User: How can a nanobody cover a patch of greasy side chains while satisfying the charged and polar groups around it? The target is an AtuA-like ferredoxin-fold domain-containing protein from an unclassified Geomicrobium.

Target sequence: MKTIRLHEVAHARAGDKGEDTTISVFLYDDTYYDQIVEQIGAEQVRAHFTGIASGVVECFLLPQLAAVHYVIRGTRKGGVAAALELDAHGKSLGWHLLQMHVKL

Starting nanobody: QVQLQESGGGLVQPGGSLRLSCAASGLTYPIYIDSWYRQAPGKERELVATTINTDGSTQYADSVKGRFTISRDNAKNTVSLQMNSLKPEDTAVYYCNLEVFDRRDIDDYWGQGTQVTVSS

Here is the predicted structure of the unmutated complex.
Amino acid sequence: MKTIRLHEVAHARAGDKGEDTTISVFLYDDTYYDQIVEQIGAEQVRAHFTGIASGVVECFLLPQLAAVHYVIRGTRKGGVAAALELDAHGKSLGWHLLQMHVKL
Amino acid sequence: QVQLQESGGGLVQPGGSLRLSCAASGLTYPIYIDSWYRQAPGKERELVATTINTDGSTQYADSVKGRFTISRDNAKNTVSLQMNSLKPEDTAVYYCNLEVFDRRDIDDYWGQGTQVTVSS
């Protein structure tokens, strides 16, 4: 079982929704879809956004596209300074999510 | 090109009901997520309700659970928000949002907004 970064098997698109941010994660293929998505559920993503987002994370599975869609609440209020710091280091919230580790 | 048109906003007393509708034209994508957002004066826009067309699953903000119901009429390409037991804190401009998925990408579309005012 190898530990990899999510960006090795997926890309992401982020959307600014005011108070909240949406992030869609698209796996390059569906071979490990079930195994990967169980490791990047709402609670794991919420923990990964500690200090960046102040609210809950909601998760929608899109297995037809080998994808997962997240609503991450409170990214503007709870993480303005953290979000600016990530941008200063050349990273976005989508890229931040893709830094999560998964075991295959 | 997808275009969205909201309707159904207005002035209502506390405890009343309204039904918002959002009609989509030009929707040709097989997988999409309909959402309602709202923005009160001086506040950031917040998610109210979401539904996905693949299985009809829904999510609601805690502040509206049990009072609001999102639904979709696929024949008319229209998503609706039934708002019951309205409170003054529900006063906002309500926006429909449609996120459409294409294999490895996502696009989103917004309506122009409809005002809901809950006041005695």
């Amino acid at each position: 079982m190898k530990t990899i970064r999510l960006h090795e098997v997926a890309h992401a698109r982020a959307g600014d929704k005011g108070e909240d941010t949406t992030i869609s994660v698209f796996l390059y293929d569906d071979t490990y879809y079930d195994q990967i998505v169980e490791q990047i559920g709402a609670e794991q993503v919420r923990a990964h956004f500690t200090g960046i987002a102040s609210g809950v994370v909601e998760c929608f599975l899109l297995p037809q596209l080998a994808a997962v869609h997240y609503v991450i609440r409170g990214t503007r209020k709870g993480g303005v300074a953290a979000a600016l710091e990530l941008d200063a280091h050349g990273k976005s919230l989508g890229w931040h999510l893709l830094q999560m580790h998964v075991k295959l | 090109q997808v275009q969205l048109q909201e309707s159904g906003g207005g002035l209502v007393q506390p405890g009343g009901s309204l039904r918002l509708s959002c009609a989509a034209s030009g929707l040709t994508y097989p997988i999409y997520i309909d959402s309602w957002y709202r923005q009160a004066p001086g506040k950031e826009r917040e998610l109210v309700a979401t539904t996905i067309n693949t299985d009809g699953s829904t999510q609601y903000a805690d502040s509206v659970k049990g009072r609001f119901t999102i639904s979709r009429d696929n024949a008319k390409n229209t998503v609706s928000l039934q708002m019951n037991s309205l409170k003054p804190e529900d006063t906002a401009v309500y926006y429909c949002n449609l996120e459409v998925f294409d294999r490895r990408d996502i696009d989103d579309y917004w309506g122009q907004g409809t005002q809901v005012t809950v006041s005695s």

Reply: The site spans several strands and their adjoining loops. The target's Phe26, Phe60, Leu62 and Leu65 offer nonpolar surface, while its Arg13, Lys17 and His69 offer charges or hydrogen bonds. All structures and outcomes here are computed, with none measured. Nanobody numbering is sequential along the chain, and each round is compared with the reference, the best design so far.

User: What does Ile31→Asn do in the nanobody's CDR1?

Reply: Predicted binding is reduced. Ile31 rests against target Gln64 and Leu65, whereas Asn reaches only Leu65, and a polar amide probably suits that leucine poorly. Hydrogen bonds from the nanobody's framework backbone to target Glu19 and Asp20 also disappear. The starting design remains the reference.

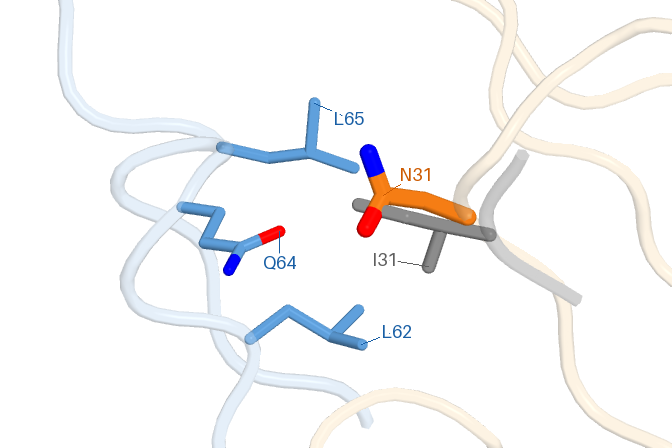
Ile31→Asn near target Leu62, Gln64 and Leu65, with the old side chain gray, the new one orange and the target's residues blue. In every panel, a dashed line is a polar contact in that particular model; the text follows the consensus of the predictions, so the two can differ.

User: What about Ile52→Leu in CDR2?

Reply: Predicted binding is improved, and Leu52 enters the reference. Both isomers lie against target Phe60 and Leu62, but the nanobody's Ile33 now touches Phe60 too. Moving the branch farther from the backbone may let these nonpolar groups fit together more closely.

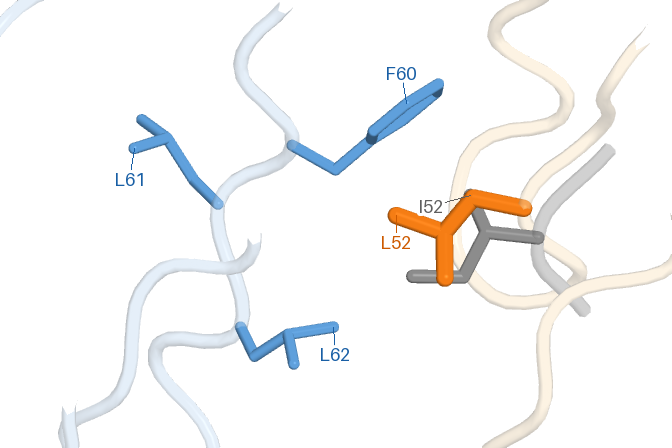
Ile52→Leu beside target Phe60, Leu61 and Leu62.

User: And the same swap in CDR1, Ile33→Leu?

Reply: It underperforms in silico, so Ile33 stays. Isoleucine meets both Phe60 and His69 on the target, while leucine keeps only Phe60. The nanobody's Phe101 also loses touch with target Phe26. Since the isomers are similarly greasy, shape is the likely difference.

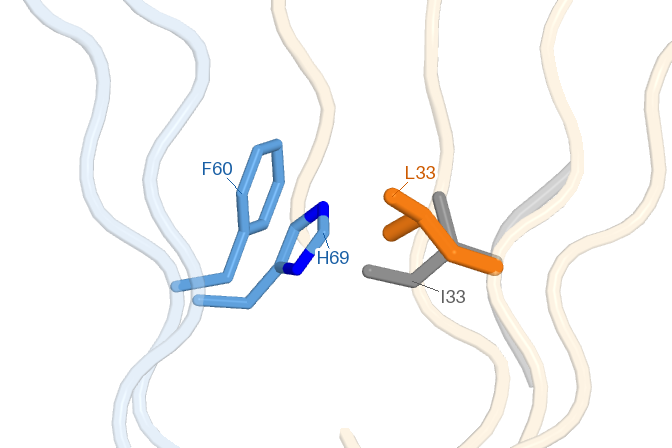
Ile33→Leu with target Phe60 and His69.

User: How does Ile31→Val fare?

Reply: Predicted binding is essentially unchanged, and the reference stands. Valine is a carbon shorter but still covers target Gln64 and Leu65, so the extra carbon appears dispensable.

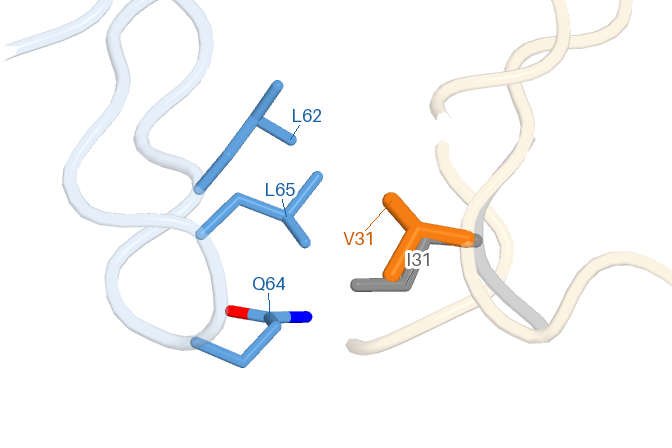
Ile31→Val near target Leu62, Gln64 and Leu65.

User: What happens with Ile33→Thr?

Reply: It scores far below the reference and is dropped. No reliable pose emerges, so the new contacts are unknown. Threonine keeps isoleucine's branching near the backbone but is shorter and polar, which suggests that branching alone is not enough against target Phe60 and His69.

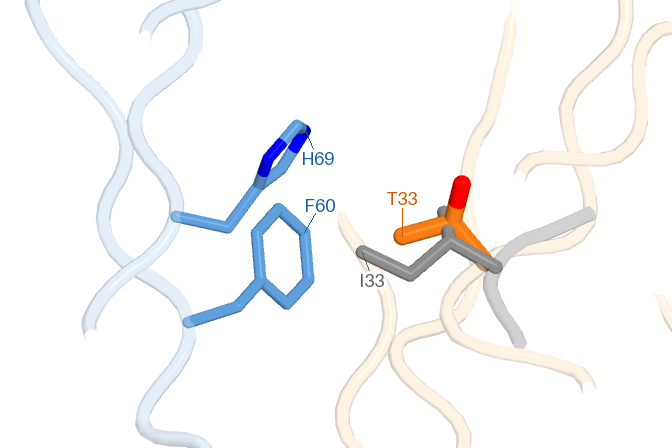
Ile33→Thr near target Phe60 and His69, with the variant laid onto the earlier design's pose.

User: What does Arg104→Asn do in CDR3?

Reply: Predicted binding stays about level, and Arg104 is retained. Asparagine gives up arginine's packing against target Tyr28 and its hydrogen bond to that residue's backbone. It still touches target His11 and bonds to it through its own backbone, which may be the more useful link.

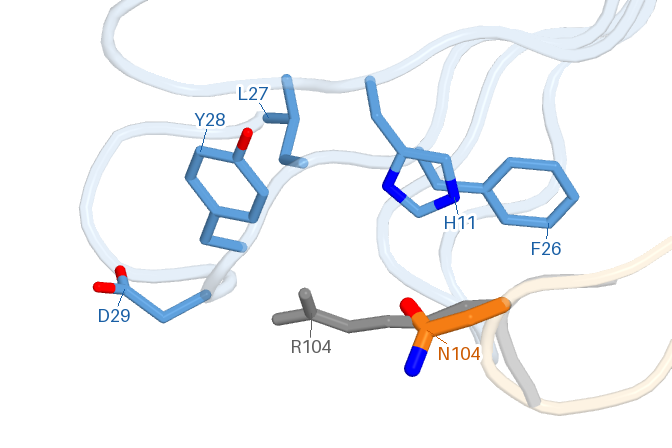
Arg104→Asn with target His11, Phe26, Leu27, Tyr28 and Asp29.

User: Suppose Ile31→Val is combined with Ile106→Val in CDR3?

Reply: The pair outperforms the reference in silico, and both edits are carried forward. Val31 keeps its contacts with target Gln64 and Leu65. Val106 still lies against target Arg13 and adds Phe26, a natural partner for its methyl groups. Because Val31 alone makes little difference on the same reference, the gain probably comes from Val106.

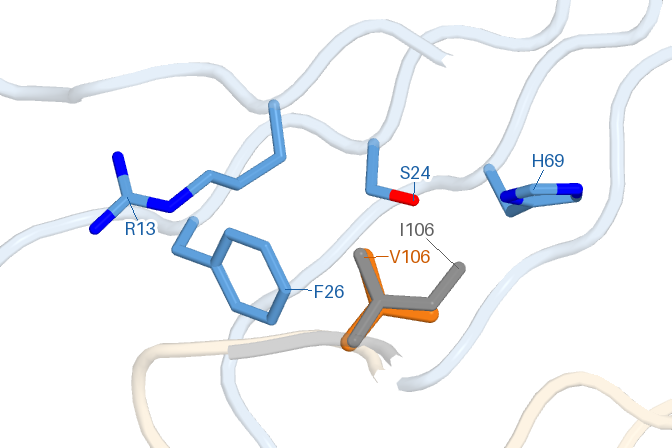
Ile106→Val among target Arg13, Ser24, Phe26 and His69.

User: What about Ser57→Pro in CDR2 together with Arg104→Asn?

Reply: Predicted binding is reduced, and neither edit is kept. Proline presses on target Phe60, which serine only grazes, but the nanobody's Leu52 loses that ring and its Leu47 loses target Val71. Asn104 preserves the backbone bond to target His11. Its earlier neutrality points toward the rigid proline as the cause, though proline is not tested alone.

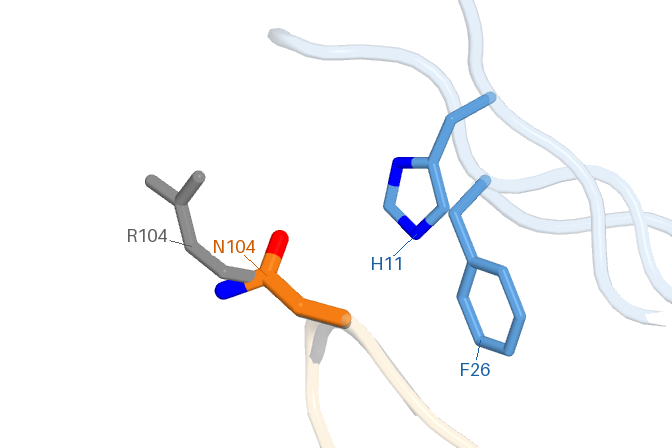
Arg104→Asn near target His11 and Phe26.

User: How does Thr50→Ile in CDR2 compare?

Reply: It scores above the reference and takes its place. Both residues contact target Phe60, but isoleucine replaces a hydroxyl with hydrocarbon, plausibly a better match for an aromatic ring. Elsewhere, the nanobody's Ser57 settles against Phe60 and its Asn97 hydrogen-bonds to target Lys17, while its Leu47 and Gln59 lose target Val71 and Phe60, respectively.

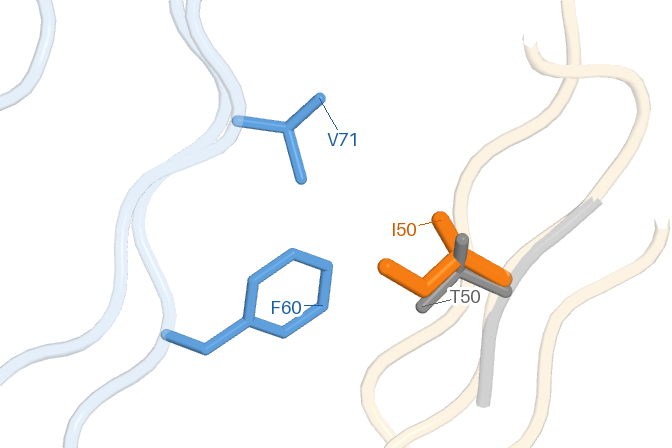
Thr50→Ile beside target Phe60 and Val71.

User: And Val31→Thr with Arg104→Ile?

Reply: Predicted binding is sharply reduced, so both are discarded. Neither new residue holds a lasting contact: position 31 leaves target Gln64 and Leu65, and position 104 leaves His11. The nanobody's Arg103 also loses its bonds to the target backbone. Added polarity at 31 or branching at 104 could be responsible, and this round cannot separate them.

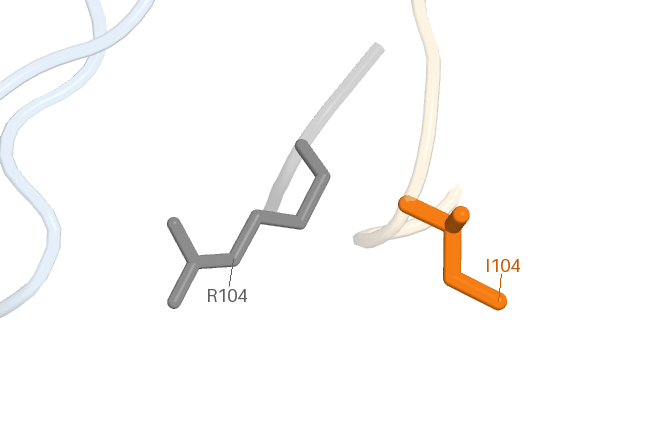
Arg104→Ile, with the old binder laid onto the new pose and no target residue close enough to draw.

User: What follows from Phe101→Met and Arg104→Thr, both in CDR3?

Reply: The combination underperforms in silico and is set aside. Methionine keeps phenylalanine's contacts with target Phe26, Leu62 and Leu65 but misses His69. Threonine retains only the backbone bond to target His11. The nanobody's Tyr32 also moves onto those leucines as its Val31 loses contact. Losing the flat ring may matter, but neither edit is isolated.

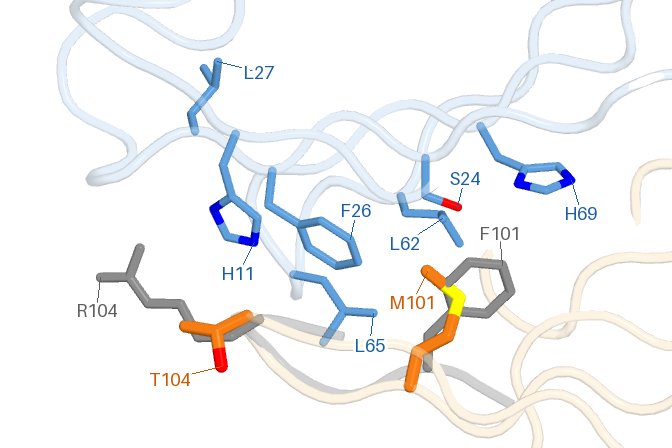
Phe101→Met and Arg104→Thr with target His11, Phe26, Leu62, Leu65 and His69.

User: What about Glu99→Met in CDR3 alongside Phe101→His?

Reply: This design scores far below the reference, which stays in place. Glu99 forms a salt bridge with target Lys17 and a hydrogen bond with His69, whereas uncharged methionine merely rests against His69. The smaller, more polar ring of His101 keeps only target Phe26. Charge pairing and nonpolar packing are lost together, so either could account for the drop.

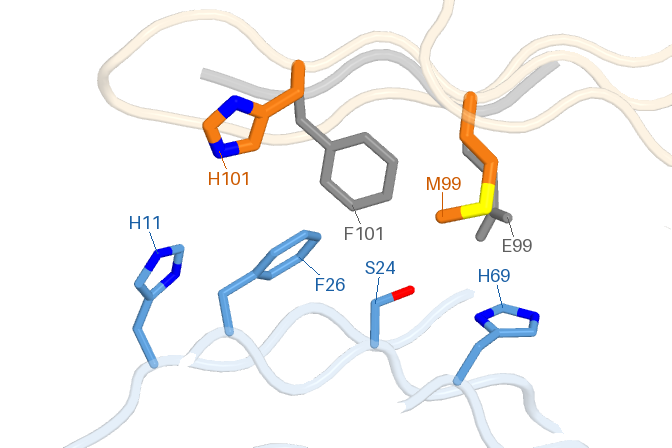
Phe101→His and Glu99→Met near target His11, Ser24, Phe26 and His69, with the old binder laid onto the new pose.

User: How do Leu52→Phe and Val106→His do together?

Reply: They underperform by a wide margin in silico, and neither is adopted. Leu52 fits against target Phe60 and Leu62, and Val106 against Arg13 and Phe26, but the variant yields no trustworthy pose. Bulkier rings might crowd either spot, though there are no dependable contacts to confirm that.

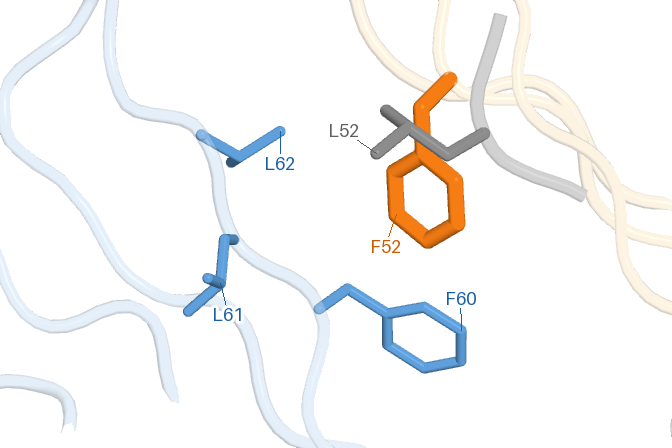
Leu52→Phe beside target Phe60, Leu61 and Leu62.

User: What does Phe101→Gln do by itself?

Reply: Predicted binding is greatly reduced, so Phe101 stays. Glutamine gains a hydrogen bond to target Ser24 and still touches Leu62, but loses Phe26, Leu65 and His69. The nanobody's Glu99 also loses its bond to His69. A flexible amide seems a poor substitute for a ring that spans this largely nonpolar patch.

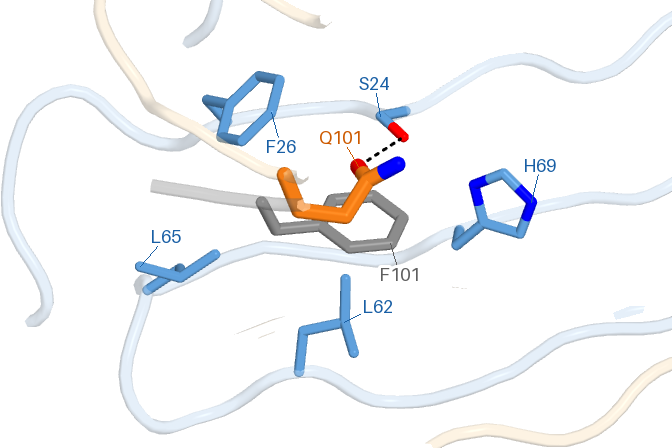
Phe101→Gln among target Ser24, Phe26, Leu62, Leu65 and His69.

User: And Phe101→Tyr?

Reply: It scores below the reference and is not kept. The ring still meets target Phe26, Leu62 and Leu65, and tyrosine hydrogen-bonds to Ser24 and His69. However, the nanobody's Arg103 loses its bonds to the backbone of target Leu27, Tyr28 and Leu65. Burying a hydroxyl may cost more than its new bonds repay, or it may shift the loop.

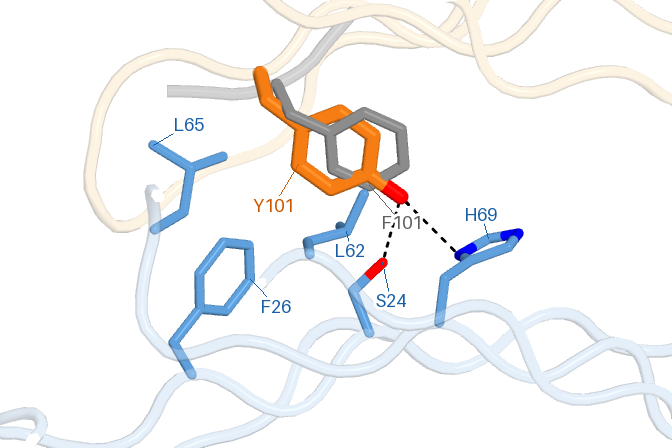
Phe101→Tyr among target Ser24, Phe26, Leu62, Leu65 and His69.

User: What happens with Ser57→Gly?

Reply: Predicted binding is reduced, leaving serine in place. Ser57 now rests on target Phe60, which glycine hardly reaches, and the nanobody's Arg103 stops packing against target Leu65. Removing the side chain may both uncover the ring and loosen CDR2.

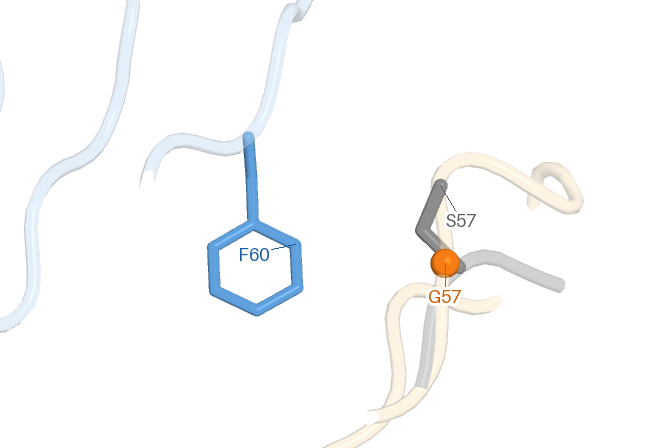
Ser57→Gly next to target Phe60.

User: How about Arg104→Gly?

Reply: It scores about even with the reference, which keeps its arginine. Glycine loses the packing against target His11 but preserves the backbone hydrogen bond, suggesting that the side chain adds little. The nanobody's Arg103 loses the same backbone bonds as with Tyr101, so their loss alone is unlikely to explain that earlier decline.

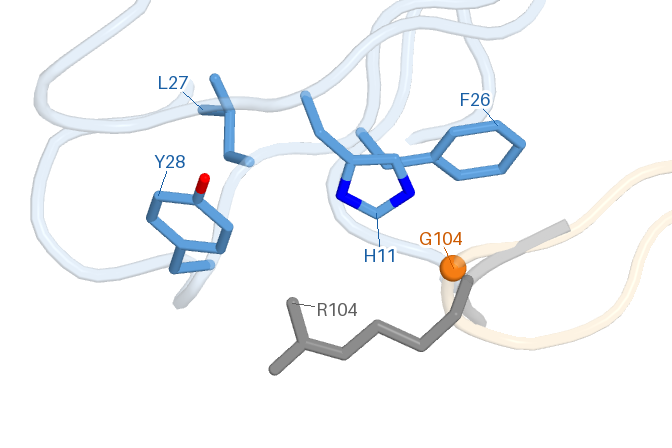
Arg104→Gly with target His11, Phe26, Leu27 and Tyr28.

User: What does Asp102→Gln do in CDR3?

Reply: Predicted binding is about unchanged, and Asp102 remains. Both residues only brush target Phe26 and Leu65, so the negative charge appears to matter little. The nanobody's Arg103 loses its packing against Leu65 without an evident cost.

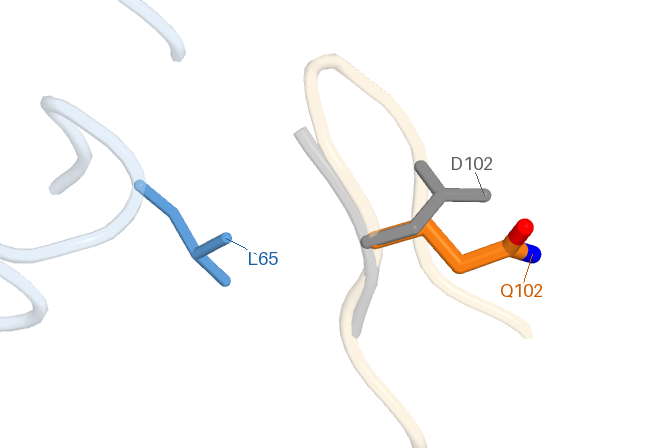
Asp102→Gln near target Leu65.

User: And Val31→Ile, which restores the starting residue?

Reply: The two designs are roughly tied in silico, so Val31 stays. Either side chain covers target Gln64 and Leu65, and a regained contact between the nanobody's Gln59 and target Phe60 brings no clear benefit. This supports crediting Val106 for the earlier paired gain.

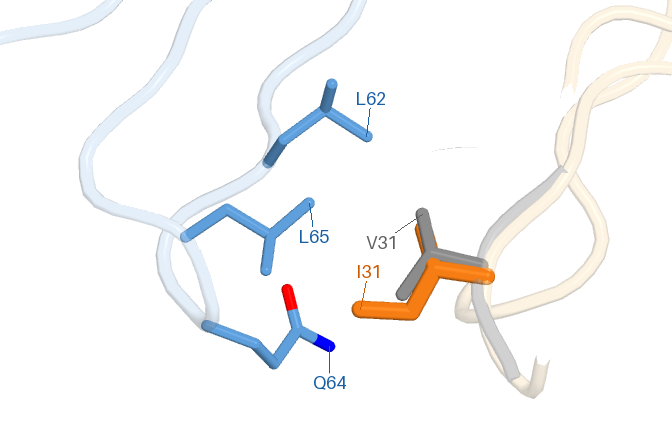
Val31→Ile near target Leu62, Gln64 and Leu65.

User: Which design is best overall?

Reply: The one carrying Ile31→Val, Thr50→Ile, Ile52→Leu and Ile106→Val. It scores far above the starting design, and its interface is predicted with confidence.

Final nanobody: QVQLQESGGGLVQPGGSLRLSCAASGLTYPVYIDSWYRQAPGKERELVAITLNTDGSTQYADSVKGRFTISRDNAKNTVSLQMNSLKPEDTAVYYCNLEVFDRRDVDDYWGQGTQVTVSS

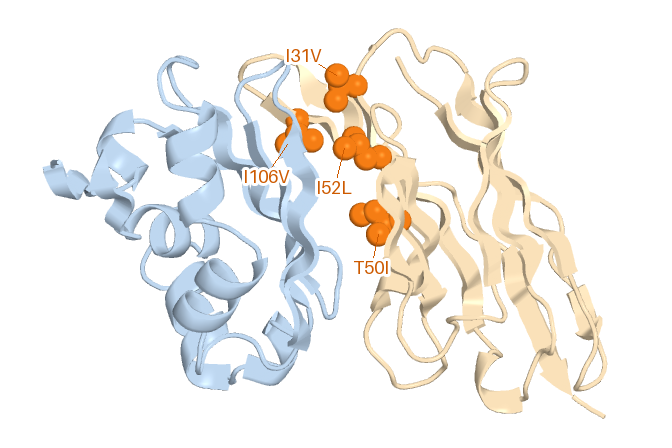
The whole final complex, with the target pale blue, the nanobody pale orange and the side chains that differ from the start as orange spheres.

User: What does this target want from a binder?

Reply: The predictions favor closely fitted nonpolar side chains. The nanobody's Ile50 and Leu52 cover target Phe60, helped by a small serine at 57. Its Phe101 spans target Phe26, Leu62, Leu65 and His69, and nothing tried there matches it. Position 33 favors isoleucine against His69, position 31 accepts valine or isoleucine against Gln64 and Leu65, and position 106 appears to prefer valine against Arg13 and Phe26.

Around these, the model pairs the nanobody's Glu99 and Asp108 with target Lys17, and its Asp105 with target Arg13. The backbone of framework residues Arg45 and Leu47 bonds to target Glu19 and Asp20. None of these is tested alone, so their individual worth is uncertain. Position 102 tolerates glutamine, and 104 tolerates asparagine or glycine, with its backbone bond to target His11 intact.

The predictions argue against polar residues at 31, 33 and 101, even when they add hydrogen bonds, and against leucine at 33 or glycine at 57. Proline at 57, isoleucine at 104, methionine at 99 and rings at 52 or 106 are also suspect, although each appears only alongside another edit.